The target is a HicB-like antitoxin domain protein from an unclassified member of the Armatimonadota; the sequence used here may be only one domain of it. The binding site spans the edge of a beta sheet and a neighbouring helix.

Target sequence: MIRRYKVEVTTNNTGWVSVRVPAVPGVHAEAHTREQALQFAATSVSSHLKSTAASGGQVPDSDVDAIVVDV

Starting minibinder, 85 residues: SREEVERLAEAIRDVLRRLISRREGRDDLGFAVIQVPGGLIPVIVYIVDGEAIEILVMKISDSEPISEEFIKRLEEEANKVLDSV

Every structure and binding effect described here is computed, not measured. Each variant is built from, and compared with, the best design so far, called the parent. All edits are in the binder.

## Variant 1

What do Arg13His, Phe31Met and Ala32Tyr do together?

Prediction: Computed binding drops sharply, and no reliable complex emerges. In the parent, Arg13 forms a salt bridge with target Glu30, Phe31 lies against target His28 and Glu30, and Ala32 meets target Ala29 and Phe40. Any of the edits could be responsible.

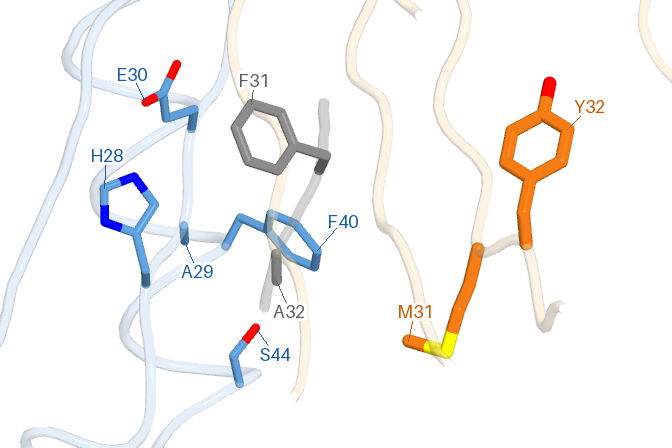
Phe31Met and Ala32Tyr overlaid on the parent's pose near target His28, Glu30 and Phe40, with old side chains gray, new ones orange and target residues blue. Only one of the repeated predictions is pictured each time, with dashes for its possible hydrogen bonds; the description keeps to bonds found in a majority of the models.

## Variant 2

How does Ala32Trp fare alone?

Prediction: It is predicted to weaken binding greatly. The model cannot place the binder with confidence, probably because the space alanine occupies against target Ala29 and Phe40 is too small for tryptophan.

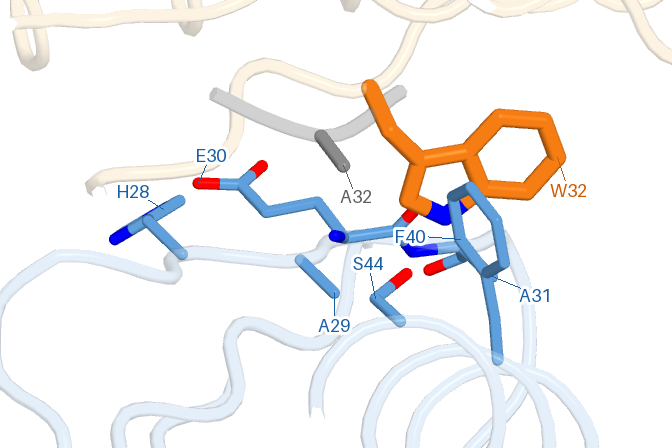
Ala32Trp on the parent's pose, near target Ala29 and Phe40.

## Variant 3

What follows from Ala52Ser?

Prediction: Predicted affinity falls steeply, leaving the pose uncertain. Ala52, on the binder's third strand, rests against target Phe40. Serine is only a little larger, so the cost may come from burying its hydroxyl without a hydrogen-bond partner.

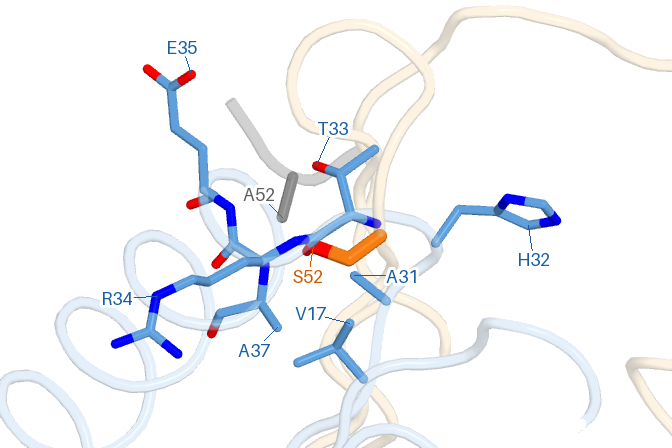
Ala52Ser on the parent's pose, with target Ala31, His32 and Ala37.

## Variant 4

What is the effect of Val33Thr?

Prediction: The design is far less likely to bind, by the model, which finds no convincing arrangement. Binder Val33 makes a backbone hydrogen bond with target His28. Threonine could do the same, so this contact does not explain the loss.

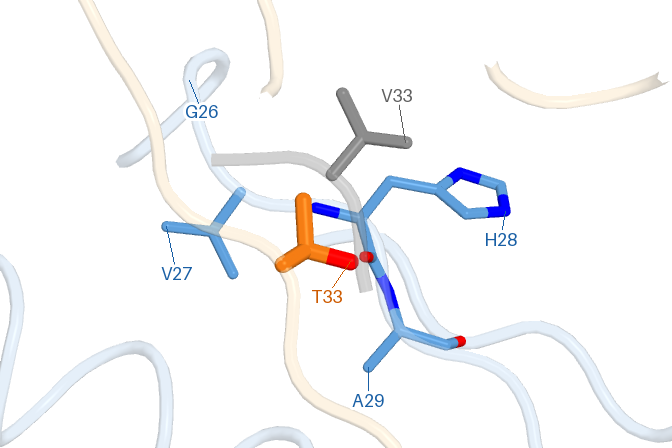
Val33Thr on the parent's pose, beside target Val27 and His28.

## Variant 5

How do Ala9Thr, Val33Ser and Ile47Tyr change things?

Prediction: The modelled interface deteriorates badly, with no dependable pose. In the parent, Ala9 touches target His28, and Ile47 touches target Gln36 and Phe40. Larger replacements may crowd these spots, and binder position 33 again receives a hydroxyl, but the effects cannot be separated.

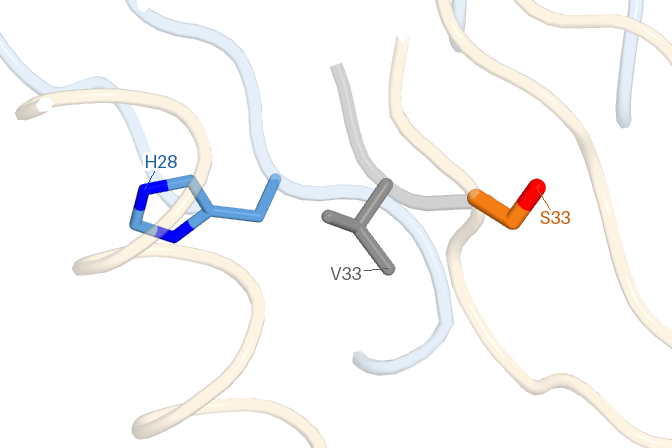
Val33Ser on the parent's pose, beside target His28.

## Variant 6

What does the charge reversal Glu76Lys do?

Prediction: Predicted affinity rises, and this variant becomes the parent. Neither side chain makes lasting contact with the target from this spot on the binder's second helix, so the contacts offer no explanation.

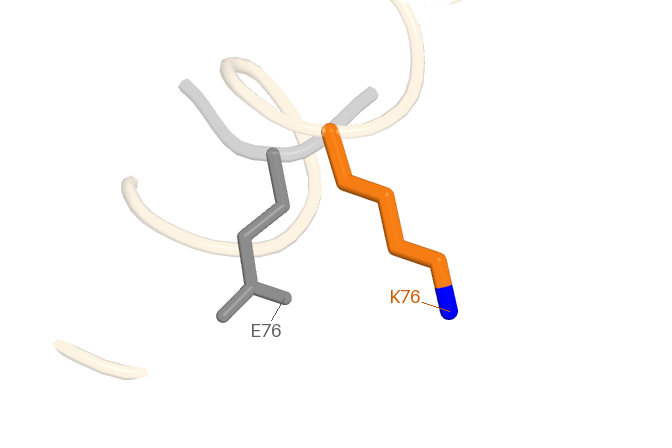
Glu76Lys, with no target residue near enough to draw.

## Variant 7

What happens with Val45Leu and Tyr46Gln?

Prediction: The modelled interface improves, and both second-strand edits carry forward. Leu45 keeps valine's contact with target Phe40 and also reaches target Thr43, suggesting that the longer hydrophobic chain covers the helix more fully. Gln46 grazes target Phe40, whereas tyrosine had no steady contact, so either edit may contribute. Elsewhere, binder Asp27 gains a backbone hydrogen bond to target Gln36, while binder Ala32 loses contact with target Phe40.

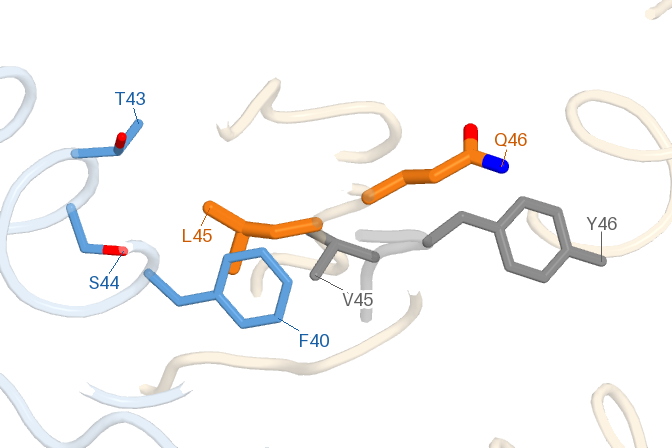
Val45Leu and Tyr46Gln with target Phe40, Thr43 and Ser44.

## Variant 8

How do Leu16Tyr, Asp28Gln and Gln35Ile fare?

Prediction: Computed binding goes up, and all three edits join the parent. Tyr16, on the first helix, loses leucine's packing against target Trp16. Loop residue Gln28 still skims target Gln36 and Phe40, and Ile35 keeps the backbone bond to target Gly26. Binder Arg13 leaves target Trp16 and hydrogen-bonds to target His28. These mixed changes give no clear cause.

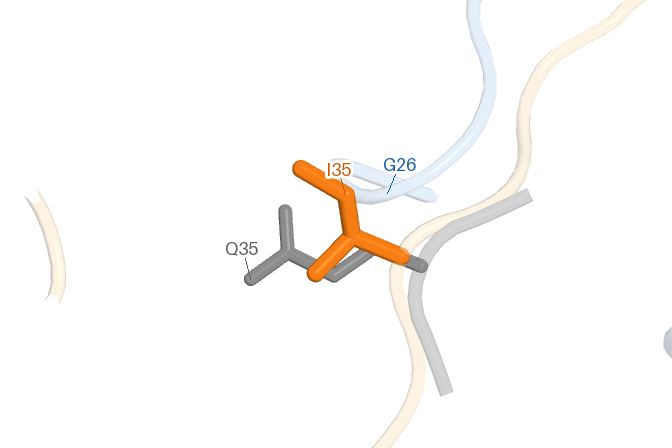
Gln35Ile beside target Gly26.

## Variant 9

What results from Gln28Asp, Ile35Gln and Asp62Glu?

Prediction: Predicted affinity is about unchanged, and the parent stays. Gln35 adds a backbone hydrogen bond to target His48, Asp28 makes the same light contacts as glutamine, and binder loop position 62 stays out of steady contact. Undoing two of the previous edits costs little, which points indirectly to Leu16Tyr as the useful one.

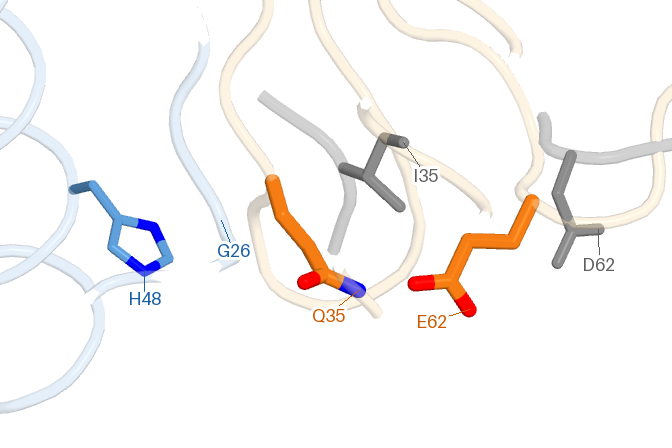
Ile35Gln and Asp62Glu, with target Gly26 and His48.

## Variant 10

What do Gly30Lys, Phe31Ser and Glu54Asp do?

Prediction: They are predicted to weaken binding severely, and the binder's placement becomes unreliable. Lysine adds bulk where Gly30 brushes target Ala31 and Phe40. Serine removes a ring lying against target Trp16 and Glu30. Aspartate may be too short to keep Glu54's hydrogen bond to target Ser47. Each is a plausible cause.

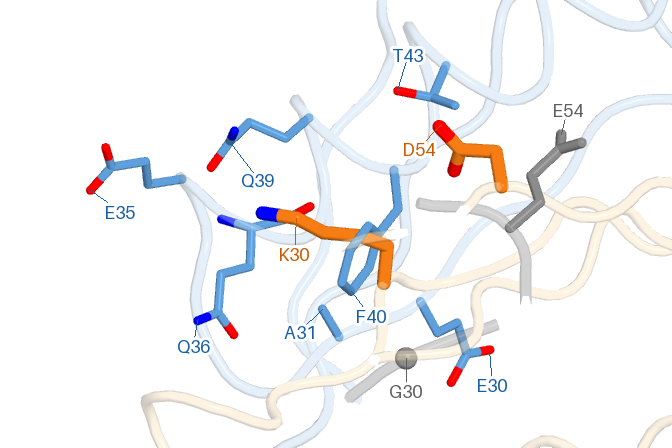
Glu54Asp and Gly30Lys on the parent's pose, near target Glu30, Phe40 and Thr43.

## Variant 11

What about Leu29Arg, Gly30Ile and Leu45Asn?

Prediction: Computed binding plunges, with no trustworthy complex. Binder Leu29 only skims the target, whereas Leu45 covers target Phe40 and Thr43, a job that probably suits polar asparagine poorly. Isoleucine may also be too large for the glycine's place.

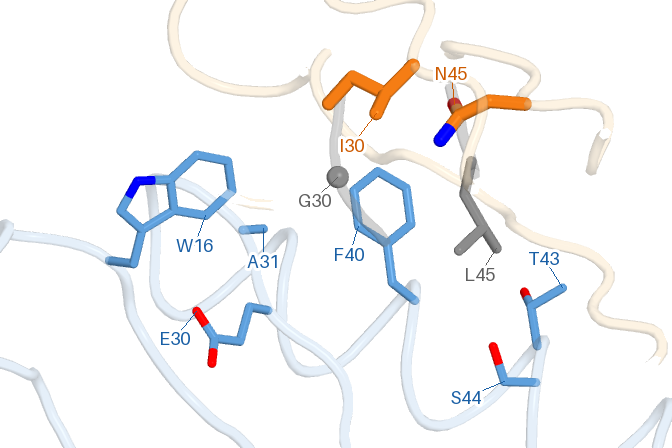
Gly30Ile and Leu45Asn on the parent's pose, near target Trp16, Phe40 and Thr43.

## Variant 12

What does Ile35Gln do by itself?

Prediction: Computed binding holds roughly level, so the parent keeps Ile35. Both residues lie against target Gly26 and bond to it backbone to backbone, which probably explains why either serves.

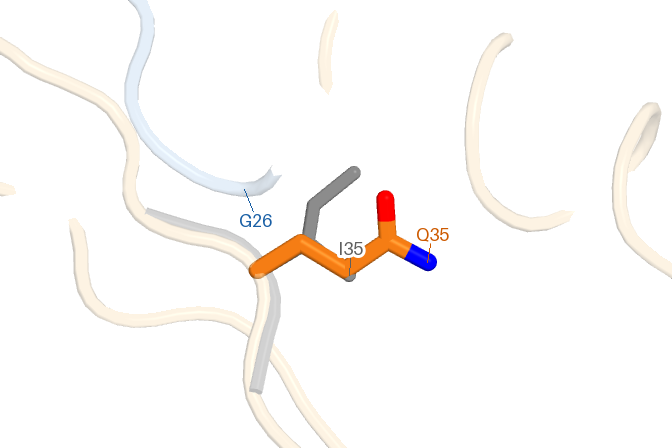
Ile35Gln beside target Gly26.

## Variant 13

How do Arg13Gly, Ile20Leu and Ala52Ser combine?

Prediction: Binding becomes much less likely, by the model, and the pose is unresolved. The edits remove the arginine bonded to target His28, reshape a side chain against target Trp16, and put a hydroxyl beside target Gln39 and Phe40. Ala52Ser was damaging alone and may be enough here.

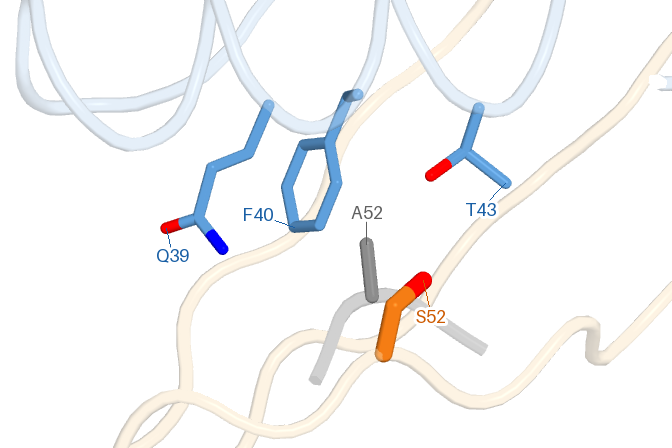
Ala52Ser on the parent's pose, near target Gln39, Phe40 and Thr43.

## Variant 14

What is the effect of Gly30Tyr?

Prediction: Predicted affinity falls drastically, and the model settles on no clear complex. Binder Gly30 sits just within reach of target Trp16, Glu30, Ala31 and Phe40. A ring here probably keeps the binder's first strand from approaching the target's sheet.

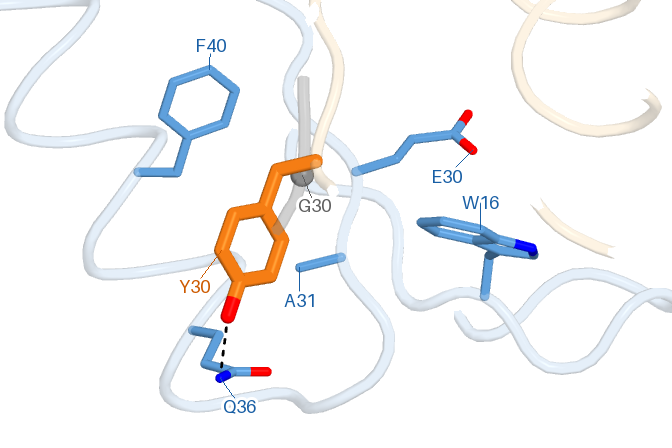
Gly30Tyr on the parent's pose, among target Trp16, Glu30, Ala31 and Phe40.

## Variant 15

What follows from Arg26Tyr and Ala52His?

Prediction: The modelled interface deteriorates greatly, leaving no credible pose. Binder loop residue Arg26 lies against target His32 and makes a backbone hydrogen bond to it. Tyrosine could disturb this, while histidine may overfill alanine's space beside target Gln39 and Phe40.

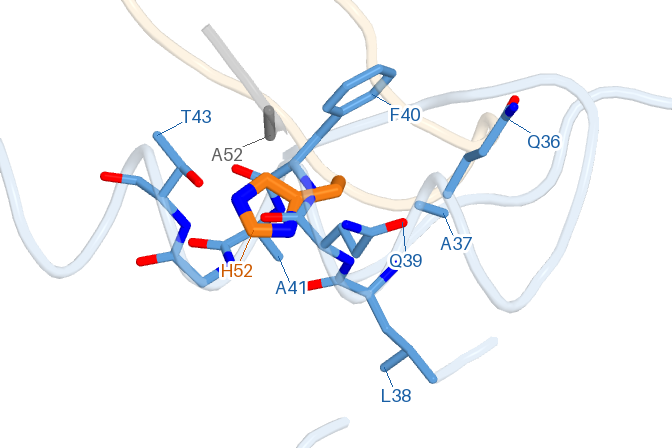
Ala52His on the parent's pose, near target Gln36, Gln39, Phe40 and Thr43.

## Variant 16

How do Gly30Ala, Val36Ile and Glu54Lys fare?

Prediction: Computed binding goes far down, although the model still places the binder. Ala30 presses against target Ala31 and Phe40, and Ile36 grazes target His48 as valine did. Lys54 keeps the hydrogen bond to target Ser47 but loses packing on target Thr43. Binder Arg26, Leu45 and Ala52 also lose contacts. The added methyl may shift the binder, though the charge reversal could matter too.

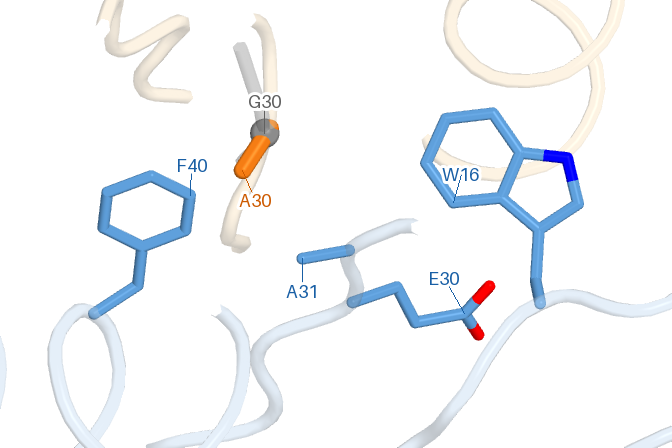
Gly30Ala among target Trp16, Glu30, Ala31 and Phe40.

## Variant 17

What happens with Leu29Phe, Gly30Leu and Ile34Leu?

Prediction: These first-strand edits are predicted to weaken binding sharply, and the docking becomes uncertain. Replacing binder Gly30 is again a suspect. However, phenylalanine also enlarges a lightly contacting residue, and leucine's different branching may spoil Ile34's fit against target Val27, Ser44 and His48.

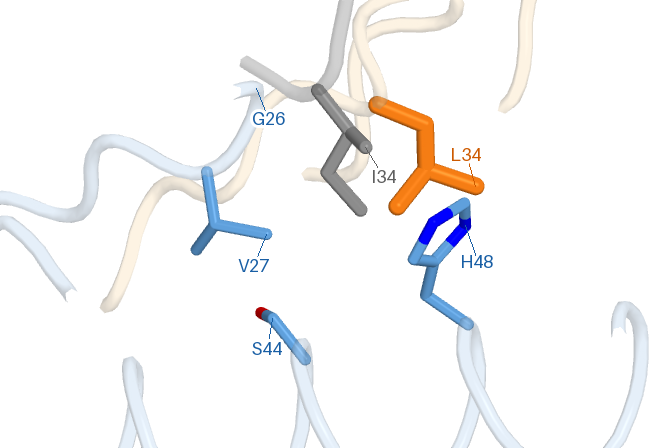
Ile34Leu on the parent's pose, near target Val27, Ser44 and His48.

## Variant 18

What results from Arg13Gly, Leu29Arg and Glu54Pro?

Prediction: Predicted affinity barely moves, and the parent is retained. Gly13 gives up the contacts with target His28, Arg29 touches the target only lightly, and Pro54 keeps packing on target Thr43 without bonding to target Ser47. The lost hydrogen bonds seem dispensable in this combination, shifting suspicion toward the other edits in variants 11 and 13.

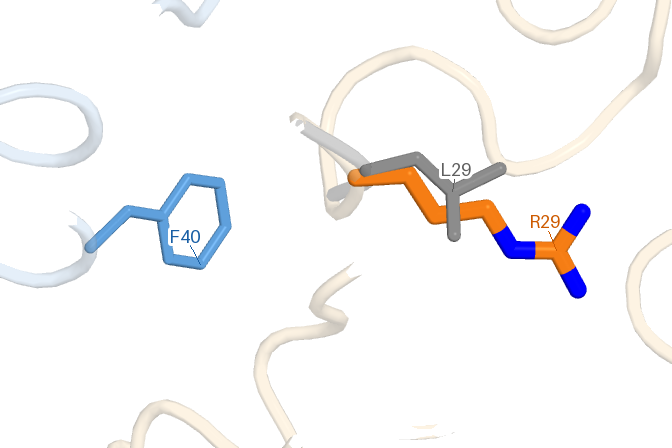
Leu29Arg near target Phe40.

## Variant 19

What do Asp27Leu, Phe31Glu and Glu54Gln do?

Prediction: The design is far less likely to bind, by the model, and has no well-defined pose. Phe31Glu removes aromatic packing against target Trp16 and brings a negative charge near target Glu30, which may repel it. The other edits could also disturb bonds to target Gln36 and Ser47.

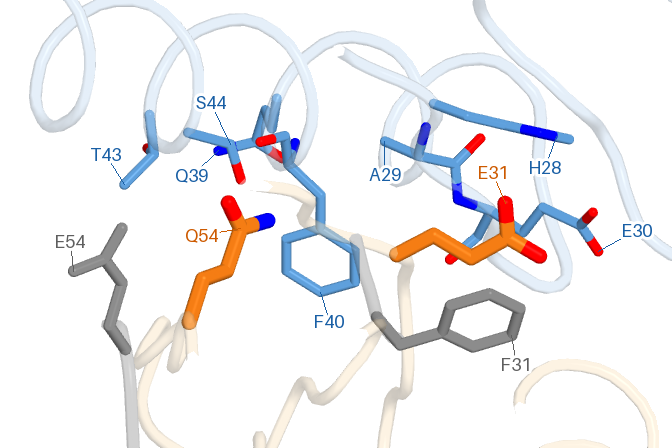
Glu54Gln and Phe31Glu on the parent's pose, near target His28, Glu30 and Thr43.

## What this target wants

The best design overall is variant 8, which carries Leu16Tyr, Asp28Gln, Gln35Ile, Val45Leu, Tyr46Gln and Glu76Lys. It is predicted to bind far better than the starting design.

Final sequence: SREEVERLAEAIRDVYRRLISRREGRDQLGFAVIIVPGGLIPVILQIVDGEAIEILVMKISDSEPISEEFIKRLEKEANKVLDSV

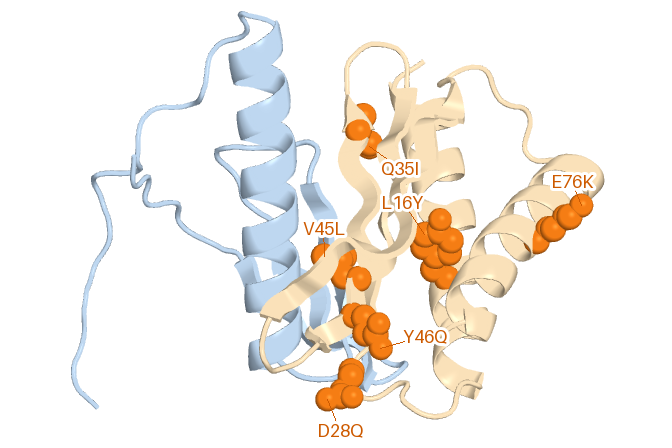
The final complex, with the target pale blue, the binder pale orange and side chains that differ from the start as orange spheres.

The predictions favor a binder that extends the target's sheet, with the backbone of binder positions 31, 33 and 35 paired to target Glu30, His28 and Gly26. Along this binder strand they favor glycine at 30, alanine at 32 and valine over threonine at 33, while 35 accepts isoleucine or glutamine. Binder Phe31 and Ile34 supply hydrophobic packing and seem worth keeping, though neither is edited alone.

The predictions also favor a nonpolar surface around target Phe40, formed by binder Leu45, Ile47 and the small Ala52, with the clearest evidence for Ala52. Binder positions 13, 29 and 54 appear more forgiving. For predicted binding, the changes to avoid are bulk at binder positions 30 and 32, hydroxyl groups at 33 and 52, and probably polar or charged replacements at 31 and 45.